Changing an antibody against a DUF2007 domain-containing protein

The starting design is an antibody Fv modelled against a DUF2007 domain-containing protein from an Armatimonadota bacterium. It sits across a target helix and the loop that follows it.

Target sequence: MDMRWYILGERERQRIGQFVAVAAAYDDMTATLVRDHLLQNGIDAAFPPVFTLYWSKPTRIWVHADDEAEALRLLEELRARWVSN

Starting design: VH: QVQLVQSGAEVKETGESLNISCKVSGNTSAKKRISWVRQMPGNGLEWMGRIDTSDGDTNYRPSFQGHVTISADKSTSTAYLQWRSLKASDTAMYYCARENGLYESDGNAYTVIAIWGQGTMVTVSS VL: EIVMTQSPLTLPVTPGAPASISCRSSQSPLDSYADKYRDWYLQKPGQSPQLLIYLVSTRFSGVPDRFSGSGSGTDFTLKISRVEAEDVGVYYCMQSVGTIDFGQGTRLEIK

Here is the predicted structure of the unmutated complex.
Amino acid sequence: MDMRWYILGERERQRIGQFVAVAAAYDDMTATLVRDHLLQNGIDAAFPPVFTLYWSKPTRIWVHADDEAEALRLLEELRARWVSN
Amino acid sequence: QVQLVQSGAEVKETGESLNISCKVSGNTSAKKRISWVRQMPGNGLEWMGRIDTSDGDTNYRPSFQGHVTISADKSTSTAYLQWRSLKASDTAMYYCARENGLYESDGNAYTVIAIWGQGTMVTVSS
Amino acid sequence: EIVMTQSPLTLPVTPGAPASISCRSSQSPLDSYADKYRDWYLQKPGQSPQLLIYLVSTRFSGVPDRFSGSGSGTDFTLKISRVEAEDVGVYYCMQSVGTIDFGQGTRLEIK
């Protein structure tokens, strides 16, 4: 019931090259669940450069910028199902 | 929800042509890279090749180059695997799959396959 | 193209017992981080393949935690801590550097 992830607001959606962060998770298992939901719905995964400061918790979930809008829509649907349960 | 729905089983004779299909239902992002995987009776999985449905770009495993044609119709969200002249050795189960890219910052892309079609059995008798 | 060699090819297991499947690639990746793109797939009888593990050790969502992956370089392993009846099927390792190459498969059986 307690959510360990959240959708990033517009000001929080950091961009590195053609990648954008769309969500953040407080543990790696939750980050994987969120990423796998996106993968299962056809959104590809991105892994930005090895700058460890950007990988500190909460863990960010990255997508290609072309997929930002659809990723956000999918995450809003996932959040809604999570809350209604 | 993204689904890959393949055309039905085929029973054909050698020398006949065949076109089997894989329709992608879901969002636009899900319609990109589609691959075909062969499984001959009693054997393992063999990746045949892929198409990027956004621009029509294809890549084939060299052993399949020239033996089959992979194509797509963007307007119907459908990928195709085509033979001009079937051989008995083409008897197999054929899967389509959505290749999810795993993108590195250096522009390299790798693949995980989280979404598979249900398979199309093709039987070719002589 | 990379040849992926699995061992064993047939694996009979008593229910509740552990199982281990190894996969060896014919050559090392051109760079060290490319060897992390190693996956495991399960094909249950009469079904399409399904993703179990990607990035060597990351369990795909819905996969029980009794499944684990490990390895580096040319050698990697799938382990099942306690085999259940639903685990029956053929297991494939896969690499995606360049072409996509599957191992020949390991058929897991309950004995």

Heavy CDR-H3 runs along the target loop, where heavy G101 and Y103 make backbone hydrogen bonds and heavy R98 forms a salt bridge with target D44. Light Y54, F60 and S61 meet the helix around target D36. Numbering is sequential along each chain, and "the parent" means the best design so far. All structures and effects here are predicted by computation, not measured.

1. Does the heavy E104R variant show enhanced affinity over the starting design? Prediction: No, it is greatly diminished. In CDR-H3, glutamate and arginine alike only graze target F19 and F47, so the contacts do not explain the loss. Reversing the charge may disturb the loop or its electrostatic surroundings.

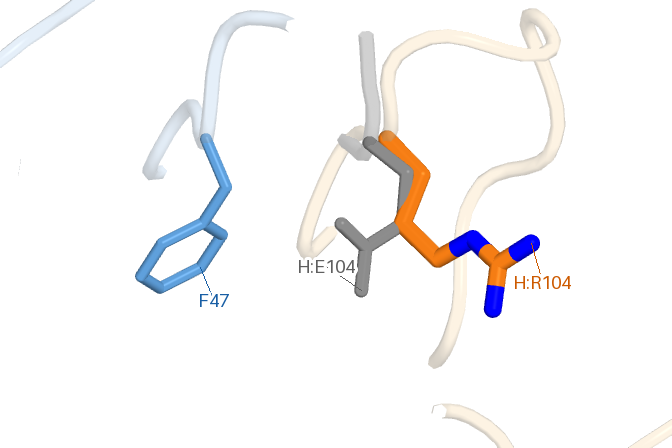
Heavy E104R near target F47, with the old side chain in gray, the new one in orange and the target in blue. Throughout, dashed lines are the polar contacts of just the one model drawn; the description keeps to bonds found in a majority of the models.

2. Does binding rise after heavy Y103F? Prediction: No, it falls steeply. The CDR-H3 tyrosine lies against target F19, D44 and A46, hydrogen-bonds to D44, and pairs its backbone with A45 and F47. Phenylalanine lacks only the hydroxyl, yet the variant cannot be placed reliably on the target. This suggests that the polar tip matters in this parent.

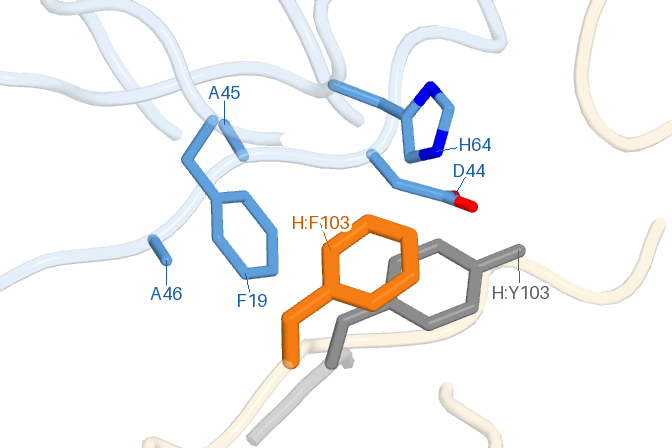
Heavy Y103F with target F19, D44, A45, A46 and H64.

3. Would heavy T28S/K32R likely compromise the antibody's hold on the target? Prediction: Unlikely; the hold would probably tighten. Neither CDR-H1 position makes a lasting target contact before or after, but heavy N100 gains a hydrogen bond to the backbone of target I43. These conservative changes may act indirectly on CDR-H3, though their contributions cannot be separated. Both are carried forward.

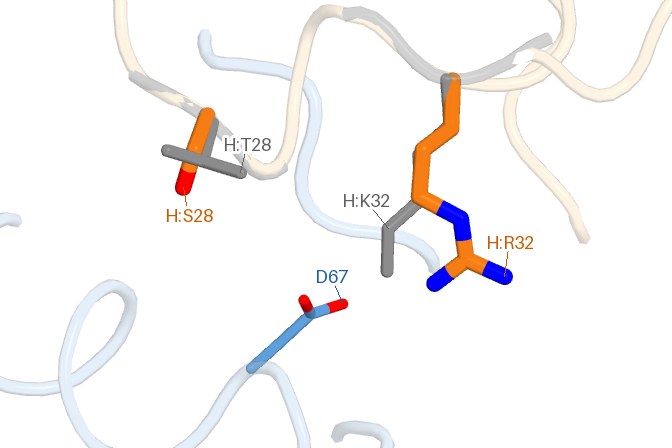
Heavy T28S/K32R with target D67.

4. Should I expect heavy G101P with light L55Y/S61Y to leave binding intact, or change it? Prediction: Change it, much for the worse. In the parent, the heavy G101 backbone bonds to target D44 and A45, light L55 rests on target F47, and light S61 hydrogen-bonds to target D36. The variant has no dependable binding position. Proline removes a backbone hydrogen-bond donor and the tyrosines may crowd CDR-L2, but no single change can be blamed.

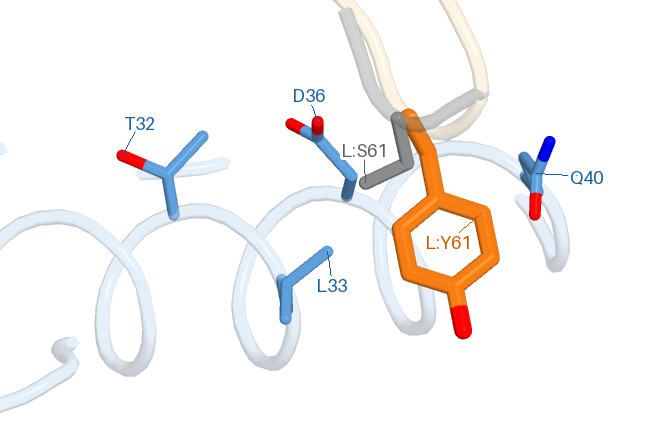
Light S61Y, laid onto the parent's pose, with target T32, L33, D36 and Q40.

5. Would you expect heavy L102I with light S61F to destabilise the complex? Prediction: Yes, it is likely to be strongly destabilised. Heavy L102 contacts target F47, while light S61 holds target D36 through both backbone and side chain. How the variant docks is uncertain. Phenylalanine cannot replace serine's side-chain hydrogen bond, and isoleucine's branching near the backbone may strain CDR-H3, so either could contribute.

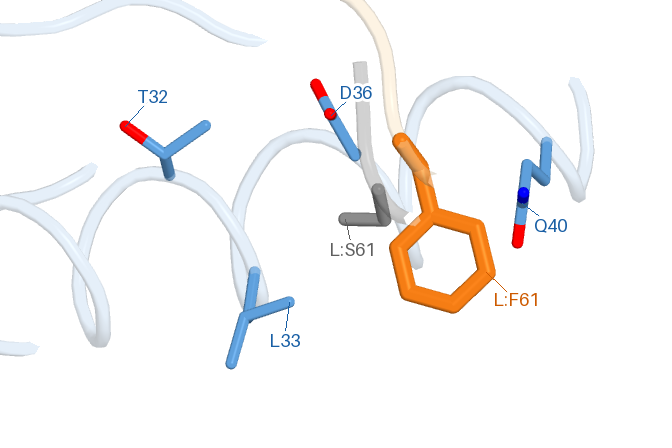
Light S61F with target T32, L33, D36 and Q40.

6. Is it correct to say that heavy R98Q outperforms the parent in binding? Prediction: No, it underperforms by a wide margin. At the base of CDR-H3, arginine presses against target G42, hydrogen-bonds to its backbone and forms the salt bridge with target D44. Glutamine scarcely reaches G42. The bonds from heavy S29 to target D67 and from heavy N100 to target I43 also disappear, suggesting that the smaller side chain leaves this region poorly supported.

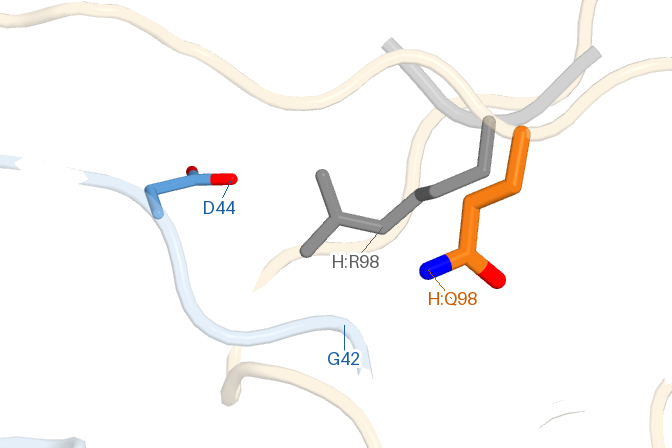
Heavy R98Q with target G42 and D44.

7. Does the heavy G101Y variant show enhanced affinity over the parent? Prediction: Yes, enhanced. Tyrosine keeps the backbone bonds to target D44 and A45 and adds packing against D44, which glycine has no side chain to supply. Heavy S105 gains a backbone bond with target F47, while heavy Y103 loses its hydrogen bond to D44. The added packing and longer backbone pairing appear to outweigh that loss. This variant becomes the parent.

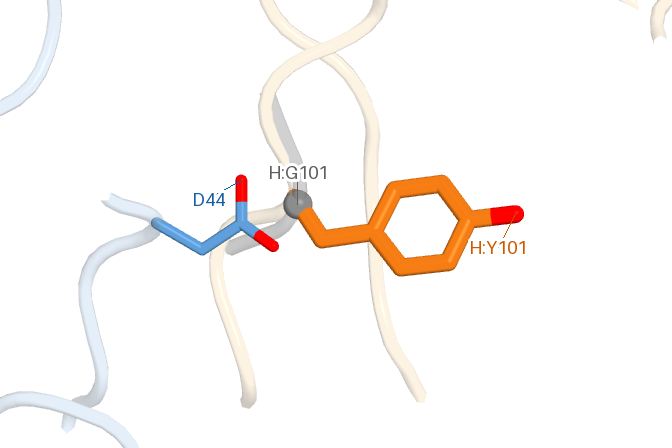
Heavy G101Y with target D44.

8. Does binding rise after heavy Y101T/Y103A/E104N? Prediction: No, it falls sharply. In the parent, heavy Y101 covers target D44, heavy Y103 contacts target F19, D44, A46 and H64, and heavy E104 merely brushes target F47. No trustworthy arrangement emerges for the variant. Removing both rings plausibly strips away much of the packing in CDR-H3, although the lost charge may matter too.

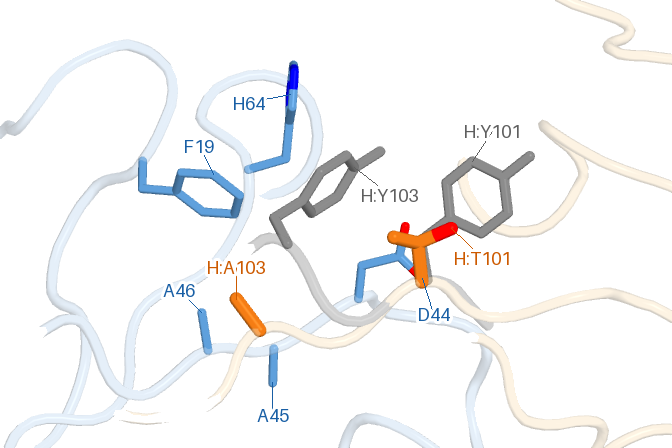
Heavy Y101T/Y103A with target F19, D44, A45, A46 and H64.

9. Would light R59Y likely compromise the antibody's hold? Prediction: Yes, probably severely. This CDR-L2 arginine has only glancing contact with target T32 and D36, yet with tyrosine the antibody's placement becomes uncertain. Direct contacts do not account for this. The positive charge may help near the acidic D36, or arginine may support the shape of its own loop.

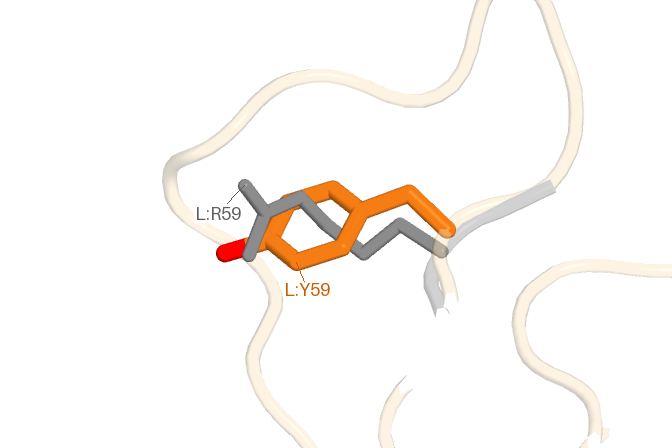
Light R59Y, with no target residue close enough to be drawn.

10. Should I expect heavy E99N to leave binding intact, or change it? Prediction: Change it, greatly for the worse. Both glutamate and asparagine sit at the edge of contact with target D44, so the interface offers no clear cause. Glutamate may instead help organise CDR-H3 from within the antibody.

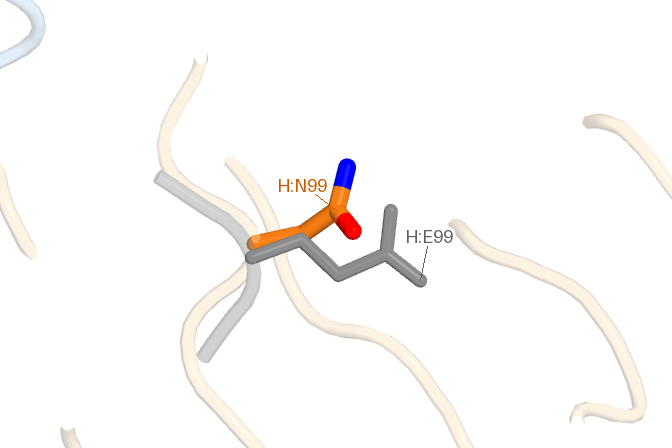
Heavy E99N, with no target residue near enough to appear.

11. Would you expect heavy N100D/S105A to destabilise the complex? Prediction: Yes, likely by a large amount. Heavy N100 hydrogen-bonds to the backbones of target L39 and I43, and heavy S105 pairs with the target F47 backbone while lying against P48 and P49. The variant's binding geometry is unresolved. Aspartate cannot donate hydrogen bonds as asparagine does and brings negative charge near target D44, a plausible penalty that cannot be separated from the loss of the serine hydroxyl.

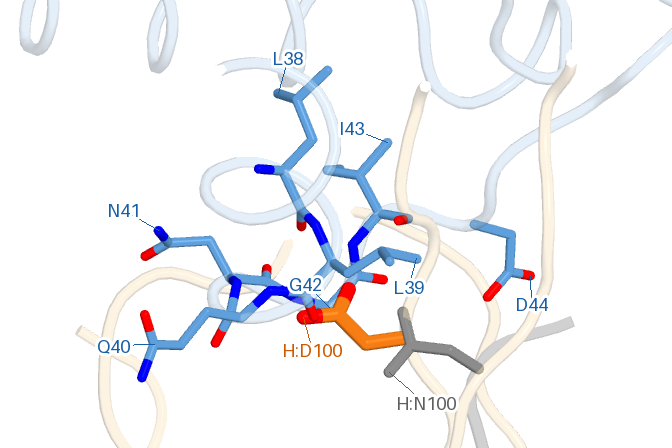
Heavy N100D, laid onto the parent's pose, with target residues L38 through D44.

12. Is it correct to say that light F60L outperforms the parent in binding? Prediction: No, it falls far short. In CDR-L2, leucine touches target D36 and Q40 just as phenylalanine does, so no lost partner explains the drop. A broad, flat ring may cover this helix surface better than a smaller, branched side chain.

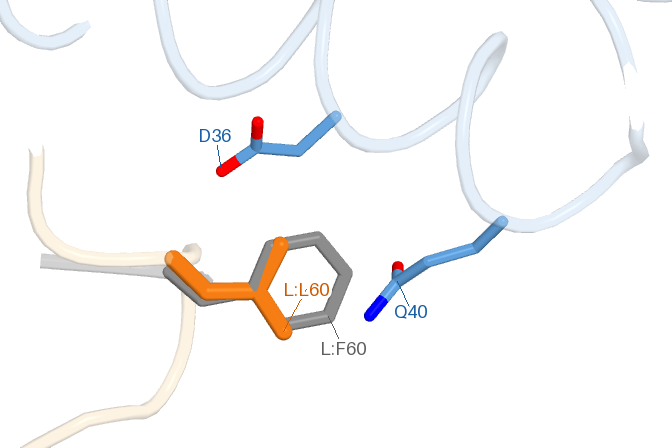
Light F60L with target D36 and Q40.

13. Does the light Y37L/F60L variant show enhanced affinity over the parent? Prediction: No, it is much diminished. Light Y37 in CDR-L1 only skims target F47, whereas light F60 lies on target D36 and Q40. With both rings replaced, the model cannot settle on a docking. Light F60L is already strongly unfavorable alone, so this trial says little about light Y37L.

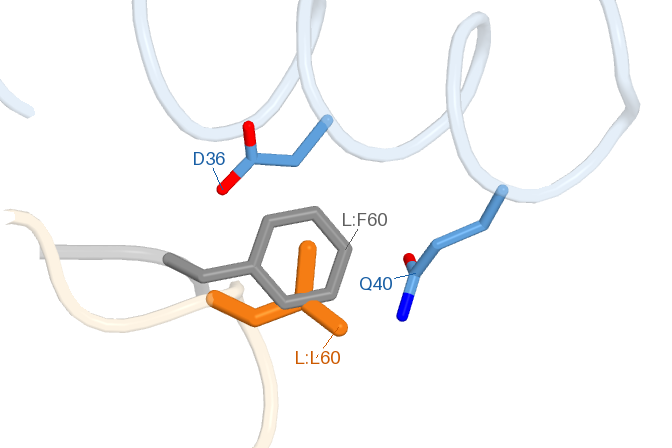
The light F60L change of this pair, with target D36 and Q40.

14. Does binding rise after heavy R98Y with light P29L/V97L? Prediction: Yes, it rises. Heavy Y98 gives up the salt bridge to target D44 but keeps the packing and hydrogen bond at target G42. Heavy Q1 gains a backbone bond to target N41, heavy N100 trades its bond to target L39 for one to D44, and heavy N27 loses contact with target E70. The light positions, in CDR-L1 and CDR-L3, have no consistent target contact before or after. Set beside heavy R98Q, this suggests that reaching G42 matters more than charge, though no change here is tested alone. All three are carried forward.

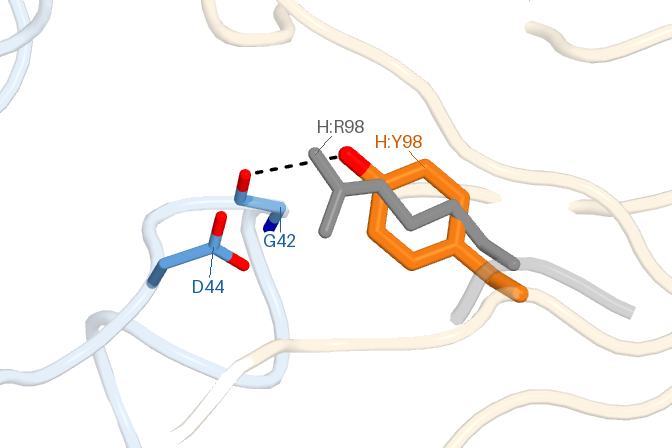
Heavy R98Y with target G42 and D44.

15. Would light Y54S/S61A likely compromise the antibody's hold? Prediction: Yes, probably heavily. Light Y54, a framework residue, hydrogen-bonds to target R35 and D36 and leans on D36 and L39, while light S61 also bonds to D36. The variant cannot be positioned with confidence. Serine probably lacks the tyrosine's reach and alanine has no hydroxyl, so together they may undo the network around D36.

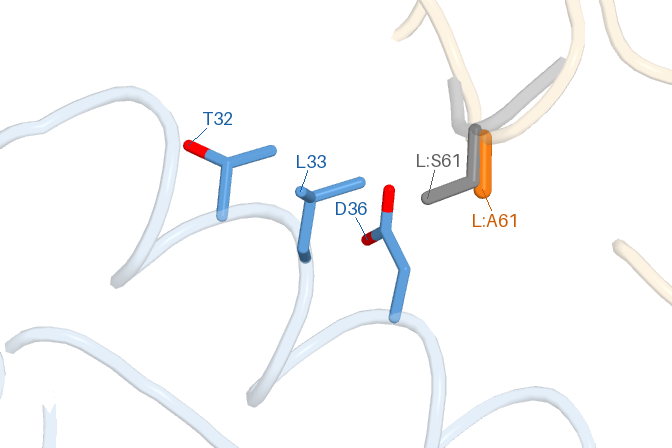
Light S61A with target T32, L33 and D36.

16. Should I expect light Y37T to leave binding intact, or change it? Prediction: Change it, far for the worse. Tyrosine's faint contact with target F47 disappears, and the interface shifts elsewhere. Heavy L102 moves from target F47 to R35, heavy E104 forms a salt bridge with R35, and heavy N100 gains packing against target G42. Meanwhile heavy Y103 loses its packing against target D44, and heavy Q1 its bond to target N41. The ring may therefore brace CDR-H3 in a position that the new contacts cannot make up for.

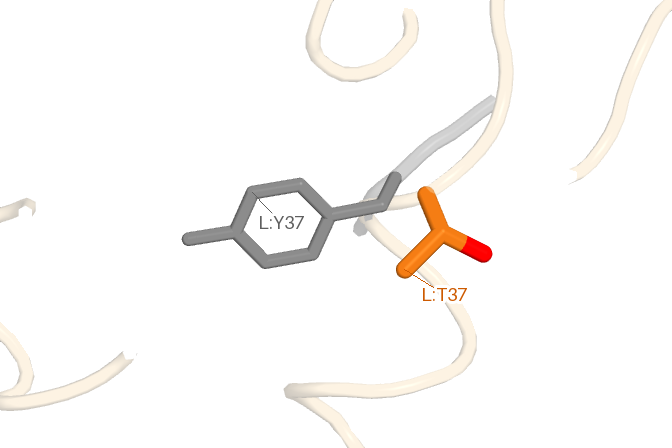
Light Y37T, with the parent laid onto the variant's pose and no target residue close enough to be drawn.

The best design overall comes from trial 14 and carries heavy T28S/K32R/R98Y/G101Y with light P29L/V97L. It is predicted to bind far better than the starting design, and its interface is modelled with confidence.

Final design: VH: QVQLVQSGAEVKETGESLNISCKVSGNSSAKRRISWVRQMPGNGLEWMGRIDTSDGDTNYRPSFQGHVTISADKSTSTAYLQWRSLKASDTAMYYCAYENYLYESDGNAYTVIAIWGQGTMVTVSS VL: EIVMTQSPLTLPVTPGAPASISCRSSQSLLDSYADKYRDWYLQKPGQSPQLLIYLVSTRFSGVPDRFSGSGSGTDFTLKISRVEAEDVGVYYCMQSLGTIDFGQGTRLEIK

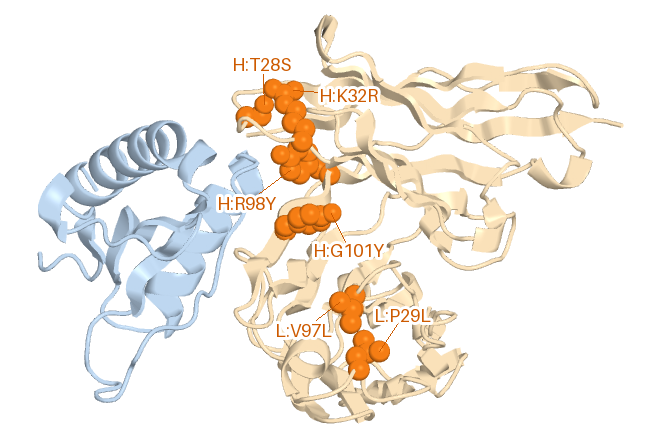
The whole final complex, with the target in pale blue, the antibody in pale orange and side chains that differ from the start as orange spheres.

Along the target loop, the predictions favor a CDR-H3 that pairs backbone to backbone with target A45 and F47, with tyrosines at heavy 101 and 103 packing around target D44. Heavy 98 appears to need a side chain large enough to touch and hydrogen-bond to target G42, as arginine and tyrosine do. In the final design, heavy R33 supplies a salt bridge to D44, and heavy N100 offers a neutral amide to target I43 and D44.

On the target helix, the predictions favor keeping the group around D36: tyrosine at light 54, an aromatic ring at light 60 and a small hydroxyl side chain at light 61, although only light 60 is tested alone. They argue against shrinking the interface aromatics and, less directly, against proline at heavy 101, aspartate at heavy 100 or bulk at light 61. They also favor keeping heavy E99 and E104 and light Y37 and R59, which hardly contact the target but whose tested replacements all carry a large predicted cost.